Scientist: The target is the Activator of Hsp90 ATPase homologue 1/2-like C-terminal domain-containing protein from Actinomycetes.

Target sequence: MSPGNVDRVDQDAPQFGEDQRASHGSFALDVTFSAPPERVYAAFAEPELRVRWFRLPGESQTAEHELDFRVGGGETARNLFVSGDIQERLEYRSRFVDLVPARRLVYVYEAHVDGVRRWVSLVTIELTAQDGGTRLDWTEQYTYLVLSGDGMQDTAHLRGGTRLILNGLATVVDPERYRA

Starting binder sequence: SLKELKFFIYFLIKMLQPFLKNLSDDEIKNQVKDFFEDSGSFNESSYKIAINALQKLFKDDDIDEKFIKFLKE

The predicted pose of the binder on its target:
């Protein structure tokens, strides 16, 4: 999931650990692809495919990406989002917990903005062969450590942003769908 | 609310910025619709406003810096 939509912490916020509780929950999304599970799985596993659909906001020339695709390995992405005078330094860092080829990925990730850890999530992705293609089920349990608003917008952003990322995945594994 | 819409439009600009030069007008429309439907904040007026903003931002020139600052207010 792409970080990138948190405000700076208010100076008047309570000290760490007091009246500032973490906000947590879960969501699930599903999507289907014409590609078989092996191709969908490869789009997560192969750095050259992954970077085509999983990119943090910002320009390509400031993007950094490292992928060690194995249980106990991880993925790191960084970028600098710039719009006029507005600038956000974004970081995503994950660790793989369970990898079953062409069937399942489980990983924990953290999202940081300007050096501040905003949230952490556990993601479970399941791939099921279906009608010559693949059904992908994305389940995520998240914990927000720093909120941008009252928390409801943050949650909606995470779910909506995940859909956009999955639309990006479709452009890599089902490119014929997006030529029209 | 207006605050929610600003927040969502700003987030959409960030998420789509890496891809917008490669998206047609119809593709931008579909991305915005998908985002609002899965965010649970679907509203026809909201997504029409977001579509217009995104289509102008990356087709002509960057959206006015004042607009971006307005979204963050």
């Amino acid at each position: 999931m792409s970080p990138g939509n948190v405000d700076r912490v208010d100076q008047d916020a309570p000290q760490f650990g007091e009246d500032q509780r973490a906000s947590h929950g879960s969501f699930a999304l599903d999507v289907t692809f014409s590609a078989p599970p092996e191709r969908v799985y490869a789009a997560f596993a192969e750095p050259e495919l992954r970077v085509r659909w999983f990119r943090l906001p910002g320009e390509s020339q400031t993007a950094e990406h490292e992928l060690d695709f194995r249980v106990g390995g991880g993925e790191t992405a960084r970028n600098l989002f710039v719009s006029g005078d507005i600038q956000e330094r974004l970081e995503y860092r994950s660790r793989f917990v369970d990898l079953v080829p062409a069937r399942r990925l489980v990983y924990v990730y953290e999202a940081h903005v300007d050096g501040v850890r905003r949230w952490v999530s556990l993601v479970t992705i399941e791939l099921t062969a279906q009608d010559g293609g693949t059904r992908l089920d994305w389940t995520e349990q998240y914990t927000y450590l720093v909120l941008s608003g009252d928390g409801m917008q943050d949650t909606a952003h995470l779910r909506g942003g995940t859909r956009l990322i999955l639309n990006g995945l479709a452009t890599v594994v089902d490119p014929e769908r997006y030529r029209a | 609310s207006l605050k929610e819409l600003k927040f969502f439009i700003y987030f959409l600009i960030k998420m789509l910025q890496p891809f917008l030069k490669n998206l047609s007008d119809d593709e931008i429309k579909n991305q915005v619709k998908d985002f609002f439907e899965d965010s649970g904040s679907f509203n026809e007026s909201s997504y029409k406003i977001a579509i217009n903003a995104l289509q102008k931002l990356f087709k002509d020139d960057d959206i006015d810096e004042k607009f971006i600052k307005f979204l963050k207010e």

All structures and binding effects here are computed, not measured.

Consider D34W, where the binder's Asp34 hydrogen-bonds to the target's Asn167. Does it raise, lower, or preserve predicted binding?

Colleague: It lowers it sharply, so Asp34 stays. The mutant has no reliable placement on the target. A bulky indole is probably a poor substitute for a small carboxylate at this polar spot.

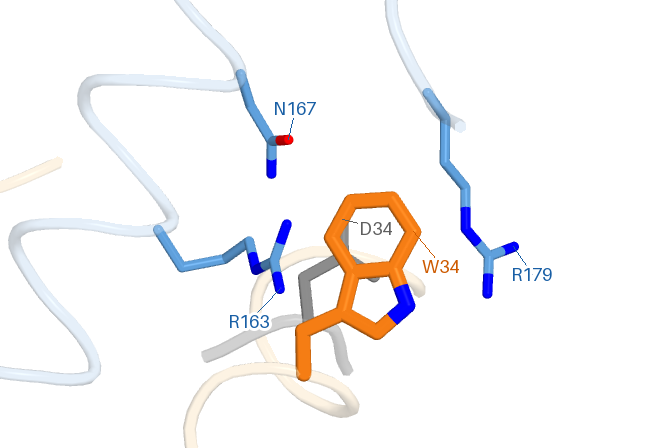
D34W near the target's Arg163, Asn167 and Arg179, with the old side chain gray, the new one orange and target residues blue. The close-ups each come from a single predicted structure, whose polar contacts are dashed; the text follows the consensus of the predictions, so the two can differ.

Scientist: The binder's Tyr10 rests against the target's Phe81 and hydrogen-bonds to its Glu88. Does Y10D weaken or strengthen binding?

Colleague: It weakens it in the prediction, and the pose becomes uncertain. Aspartate would remove the aromatic packing and put negative charge near Glu88, and either could hurt. Tyr10 remains.

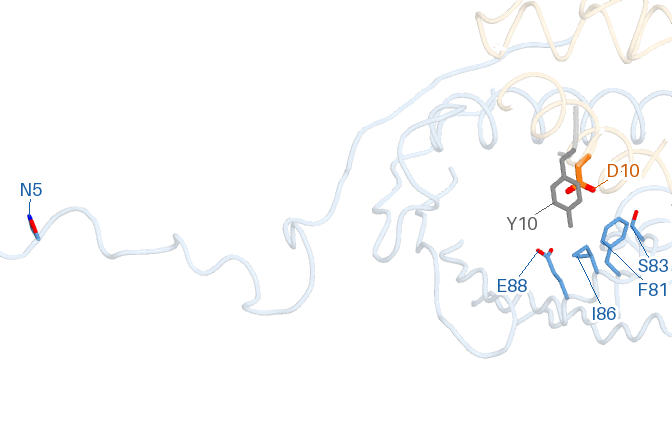
Y10D with the target's Phe81, Ser83, Ile86 and Glu88.

Scientist: Phe7, in the binder's first helix, contacts the target's Ser148, Gln153 and His157. Is complex formation favoured or disfavoured by F7S?

Colleague: Favoured, by the prediction, making this the best design so far. Serine only grazes Gln153 and His157, while the binder's Tyr10 gains packing against the target's Glu88. Perhaps the large ring crowded this polar patch.

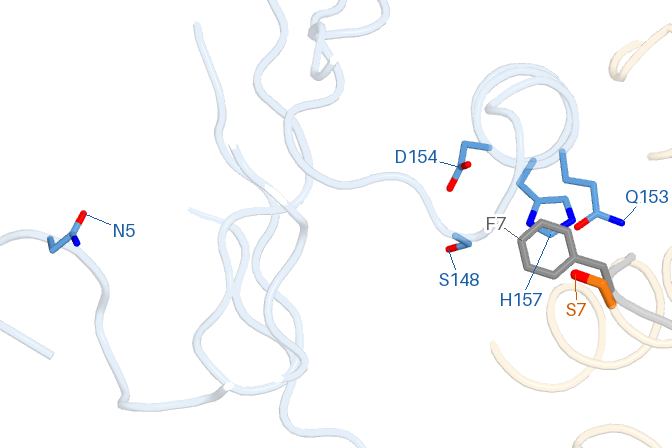
F7S with the target's Ser148, Gln153, Asp154 and His157.

Scientist: Glu65, in the binder's fourth helix, lies against the target's Gly84. Is E65Y likely to strengthen binding?

Colleague: No, it is predicted to be neutral and isn't kept. Tyrosine meets the same glycine and finds no new partner. A few contacts fade elsewhere, including the salt bridge from the binder's Lys72 to the target's Glu88.

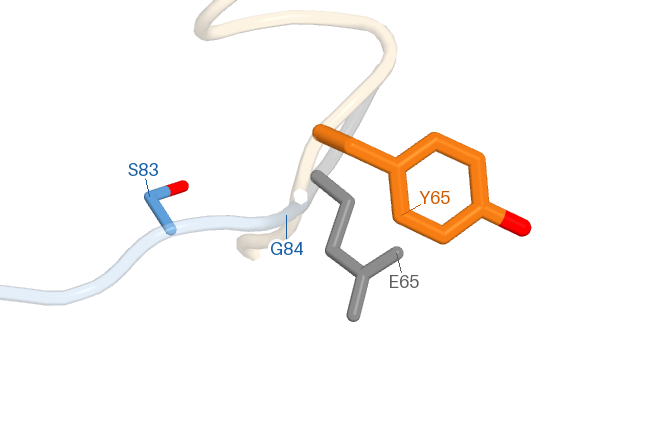
E65Y beside the target's Ser83 and Gly84.

Scientist: The binder's Ser7 brushes the target's Gln153 and His157. Its Lys14 lies against the target's Pro57 and Phe81 and forms a salt bridge with Glu88. If I introduce S7K+K14N, does binding go down?

Colleague: Yes, predicted binding drops steeply, with no dependable pose, and both mutations are discarded. Asparagine lacks lysine's charge and reach, while position 7 becomes large again. Either could be responsible.

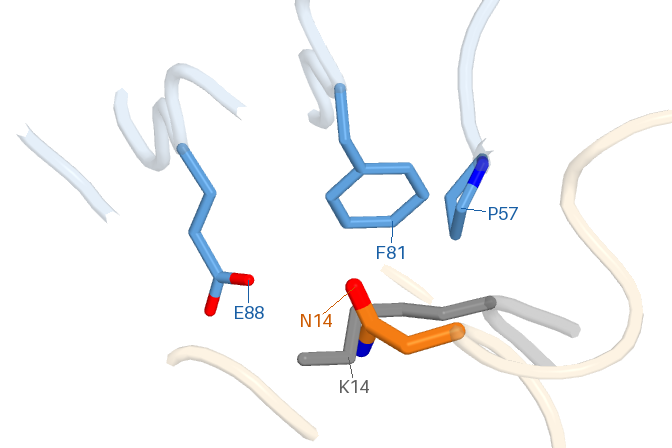
K14N, with the mutant overlaid on the earlier design's pose, near the target's Pro57, Phe81 and Glu88.

Scientist: Judge F11L+K14V. The binder's Phe11 sits on the target's His157 and Gly161, and Lys14 has that bridge to Glu88. Does binding drop?

Colleague: Yes, the computed drop is large, and neither is kept. Again the binder can't be placed with confidence. Both mutants lacking Lys14 fare badly, suggesting that it matters, but each carries a second mutation that could contribute.

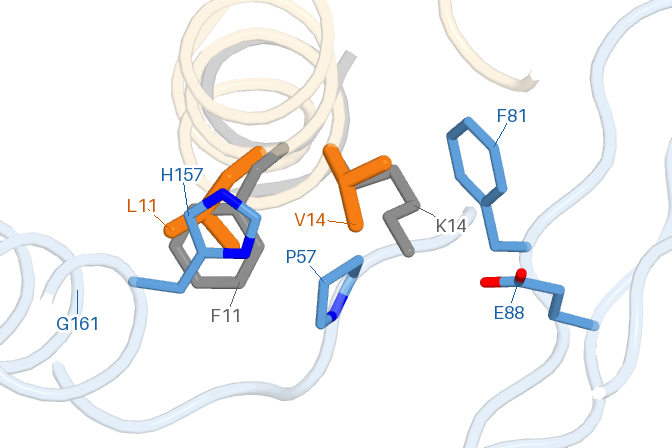
F11L+K14V with the target's Pro57, Phe81, Glu88, His157 and Gly161.

Scientist: Consider D34R, replacing the binder's aspartate that bonds to the target's Asn167. Does it raise, lower, or preserve binding?

Colleague: It lowers predicted binding greatly. The new arginine lies against the target's Arg163, bringing like charges together, and the Asn167 bond is gone. Together with the tryptophan result, this suggests the site prefers a short, acidic hydrogen-bond acceptor. Asp34 stays.

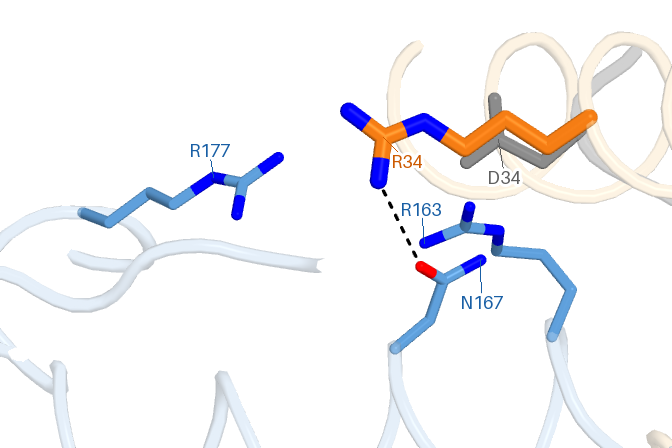
D34R with the target's Arg163, Asn167 and Arg177.

Scientist: The binder's Phe8 contacts the target's Ala156 and His157, next to the lightly engaged Ser7. Does S7P+F8I weaken or strengthen binding?

Colleague: It is predicted to weaken it, so the pair is dropped. Proline meets the target's Gln153, while isoleucine hardly reaches Gln153 or His157. Proline may disturb the helix, or isoleucine may fit poorly, and this mutant can't separate the two.

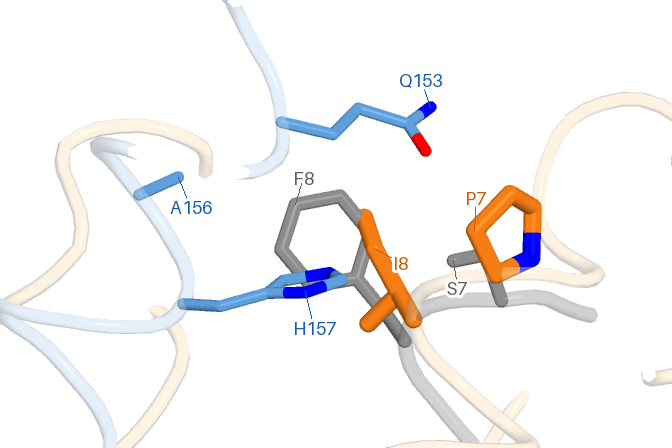
S7P+F8I with the target's Gln153, Ala156 and His157.

Scientist: Is complex formation favoured or disfavoured by S7H alone, given how little the binder's Ser7 touches the target's Gln153 and His157?

Colleague: Disfavoured, as modelled, and serine stays. Histidine does pack against Gln153, but more contact need not help. Serine outperforms both phenylalanine and histidine, so a small side chain probably fits best here.

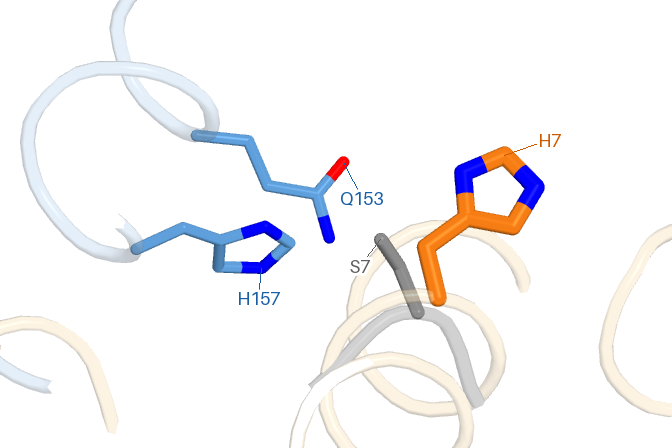
S7H beside the target's Gln153 and His157.

Scientist: Asp38, in the binder's second helix, contacts the target's Leu29, makes a backbone hydrogen bond with Arg159 and forms a salt bridge with Arg163. Is D38A likely to strengthen binding?

Colleague: Yes, the predicted gain is large, and this becomes the best design so far. Alanine keeps the backbone bond and still packs against Arg163. It favours helix formation, and stripping water from a carboxylate near Leu29 may have cost more than the salt bridge repaid.

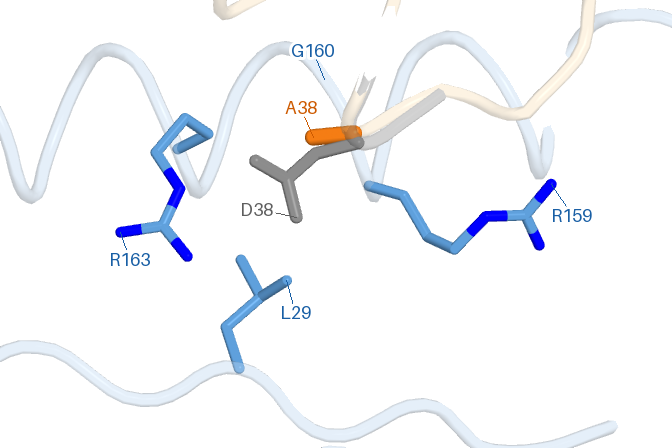
D38A with the target's Leu29, Arg159, Gly160 and Arg163.

Scientist: Next door, the binder's Ser39 touches the target's Ala156 and has a backbone hydrogen bond with Arg159. If I introduce S39M, does binding go down?

Colleague: Yes, it drops in the prediction, so Ser39 remains. Methionine still touches Ala156, but the Arg159 bond disappears. The longer side chain may keep the binder from sitting close to the target's helix.

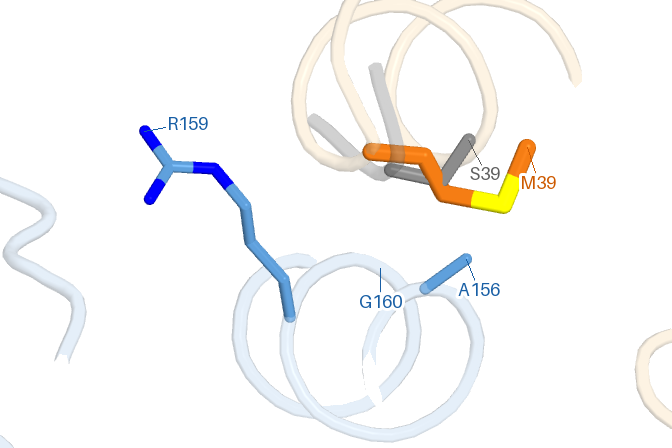
S39M with the target's Ala156, Arg159 and Gly160.

Scientist: Judge E44D, in the binder's third helix, where Glu44 has no lasting contact with the target. Does binding drop?

Colleague: No, predicted binding holds steady, and the mutation isn't adopted. Aspartate keeps the charge and also stays clear of the target, so little change is expected.

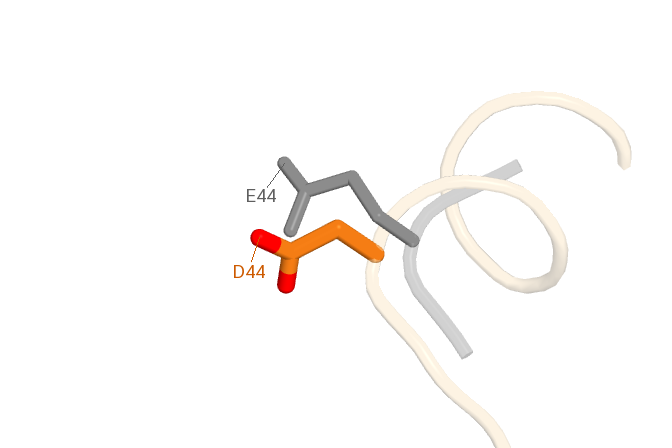
E44D, with no target residue near enough to draw.

Scientist: Consider N30K. The binder's Asn30 has no consistent partner on the target. Does it raise, lower, or preserve binding?

Colleague: It preserves it, computationally. Lysine just reaches the target's Asn167, probably too loosely to matter. The best design so far keeps Asn30.

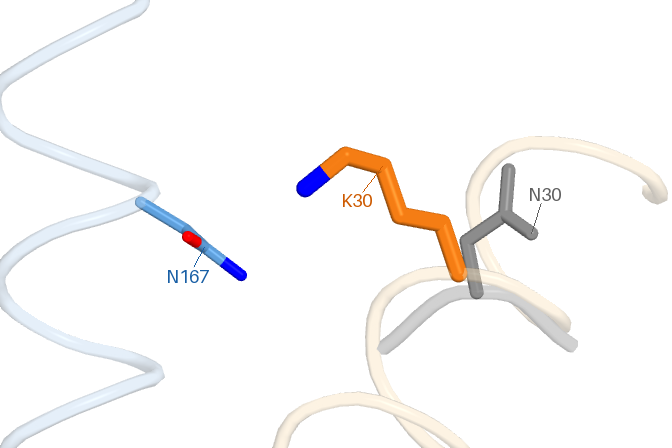
N30K near the target's Asn167.

Scientist: The binder's Glu4 lies against the target's Gln153 and makes a backbone hydrogen bond with it. Does E4L weaken or strengthen binding?

Colleague: Neither, the prediction is steady, and Glu4 stays. Leucine keeps the packing without the hydrogen bond, suggesting that neither the bond nor the charge is essential.

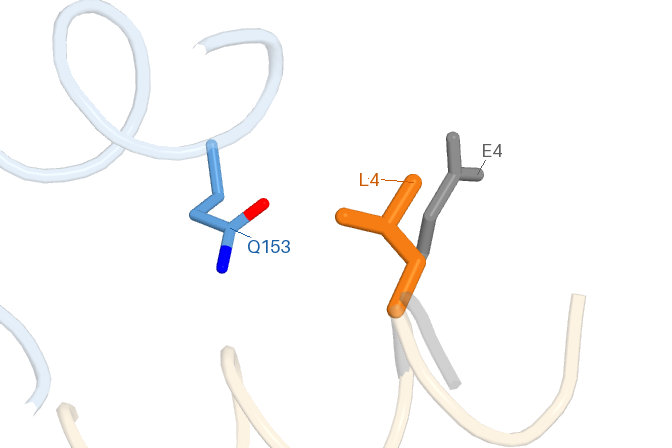
E4L beside the target's Gln153.

Scientist: Is complex formation favoured or disfavoured by E4F+S39M? In the binder, Glu4 meets the target's Gln153, and Ser39 its Ala156 and Arg159.

Colleague: The prediction disfavours it, and the pair is set aside. Phenylalanine packs on Gln153 and methionine on Ala156, but both backbone hydrogen bonds vanish. S39M is already a setback alone, so it is the likelier cause.

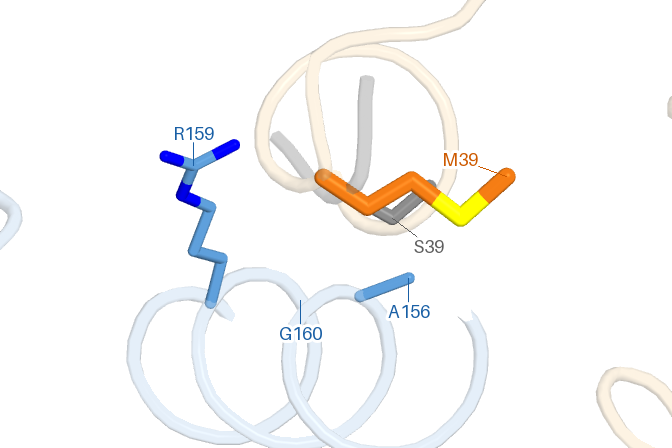
S39M in the double mutant, with the target's Ala156, Arg159 and Gly160.

Scientist: Is F11M likely to strengthen binding, replacing the binder's ring that covers the target's His157 and Gly161?

Colleague: No, it is predicted to be neutral, so Phe11 remains. Methionine keeps the His157 contact but loses Gly161. A flexible hydrophobic side chain can apparently stand in for the ring, though that doesn't tell us whether leucine can.

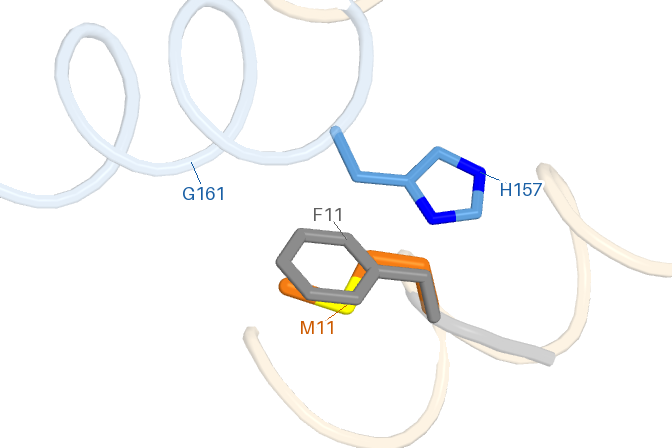
F11M with the target's His157 and Gly161.

Scientist: The binder's Glu4 contacts the target's Gln153, while Asn30 is essentially free. If I introduce E4F+N30K, does binding go down?

Colleague: No, modelled binding holds steady, and neither is carried forward. Phenylalanine rests on Gln153, and lysine skims the target's Asn167 and Tyr178. Both positions seem tolerant, which further implicates methionine in the E4F+S39M result.

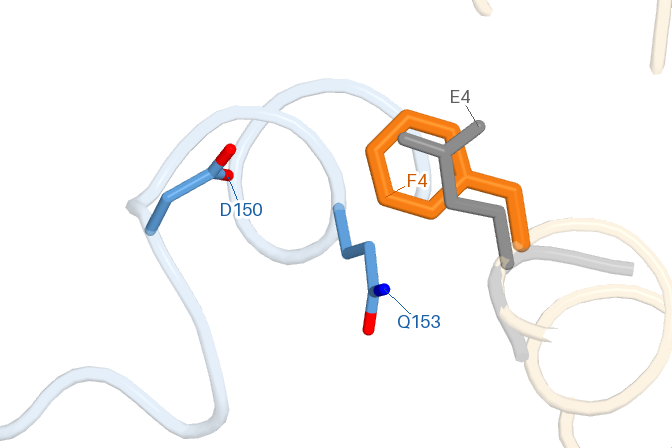
E4F in the double mutant, with the target's Asp150 and Gln153.

Scientist: Judge F8T+Q17S. The binder's Phe8 now contacts the target's Gln153, Ala156 and His157. Its Gln17 touches the target's Gly58 and Phe81 and hydrogen-bonds to the Gly58 backbone. Does binding drop?

Colleague: No, predicted binding climbs, and both mutations are kept. Threonine hydrogen-bonds to Gln153 and His157, while serine retains the Gly58 bond and the Phe81 contact. A hydroxyl may suit those polar partners better than a ring, but neither mutation is tested alone, so the gain belongs to the pair.

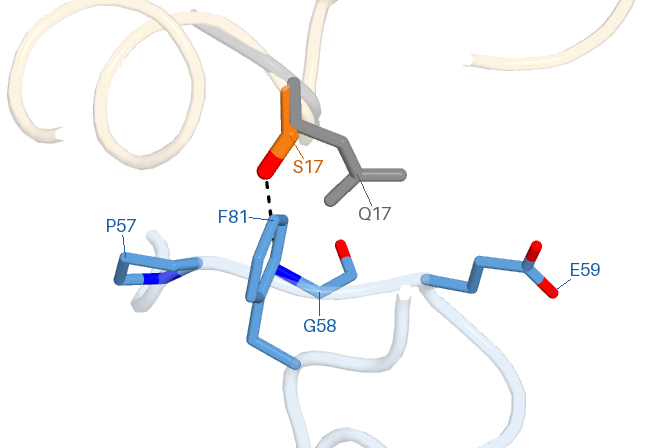
Q17S in the double mutant, with the target's Pro57, Gly58, Glu59 and Phe81.

Scientist: Which design is best overall?

Colleague: That one, carrying F7S+F8T+Q17S+D38A. It is predicted to bind far better than the starting design, with a confidently modelled interface.

Final binder sequence: SLKELKSTIYFLIKMLSPFLKNLSDDEIKNQVKDFFEASGSFNESSYKIAINALQKLFKDDDIDEKFIKFLKE

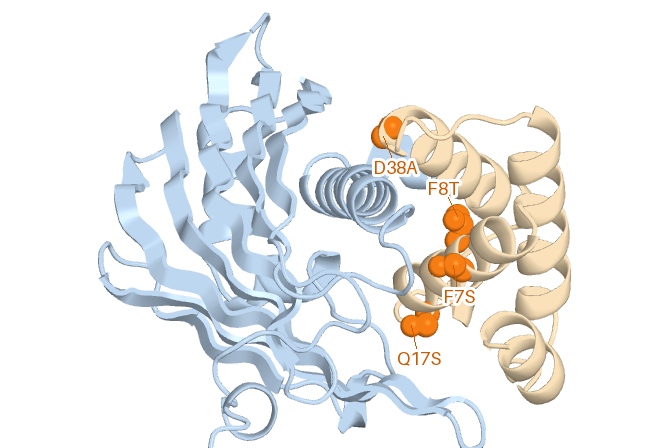
The final complex, with the target pale blue, the binder pale orange and side chains that differ from the start as orange spheres.

Scientist: So what does this target want from a binder?

Colleague: The predictions favour hydrophobic packing along the target's helix from His157 to Ile165, supplied by the binder's Phe11, Met15 and Phe35, although only position 11 is varied and it also accepts methionine. On the target's Phe81 and Glu88, they favour Tyr10, an aromatic hydrogen-bond donor, and probably the long, positive Lys14. Asp34 is the preferred partner for the target's Asn167.

Elsewhere they favour small side chains: serine at binder position 7, alanine at 38, serine at 39, and threonine at 8 together with serine at 17. Positions 4, 30, 44 and 65 tolerate the substitutions tried without gaining from them.

They argue against bulk at 7, 34 and 39, positive charge beside the target's Arg163, and aspartate at 10 near its Glu88. Position 38 adds that even a salt bridge can be worth trading for a small, uncharged side chain.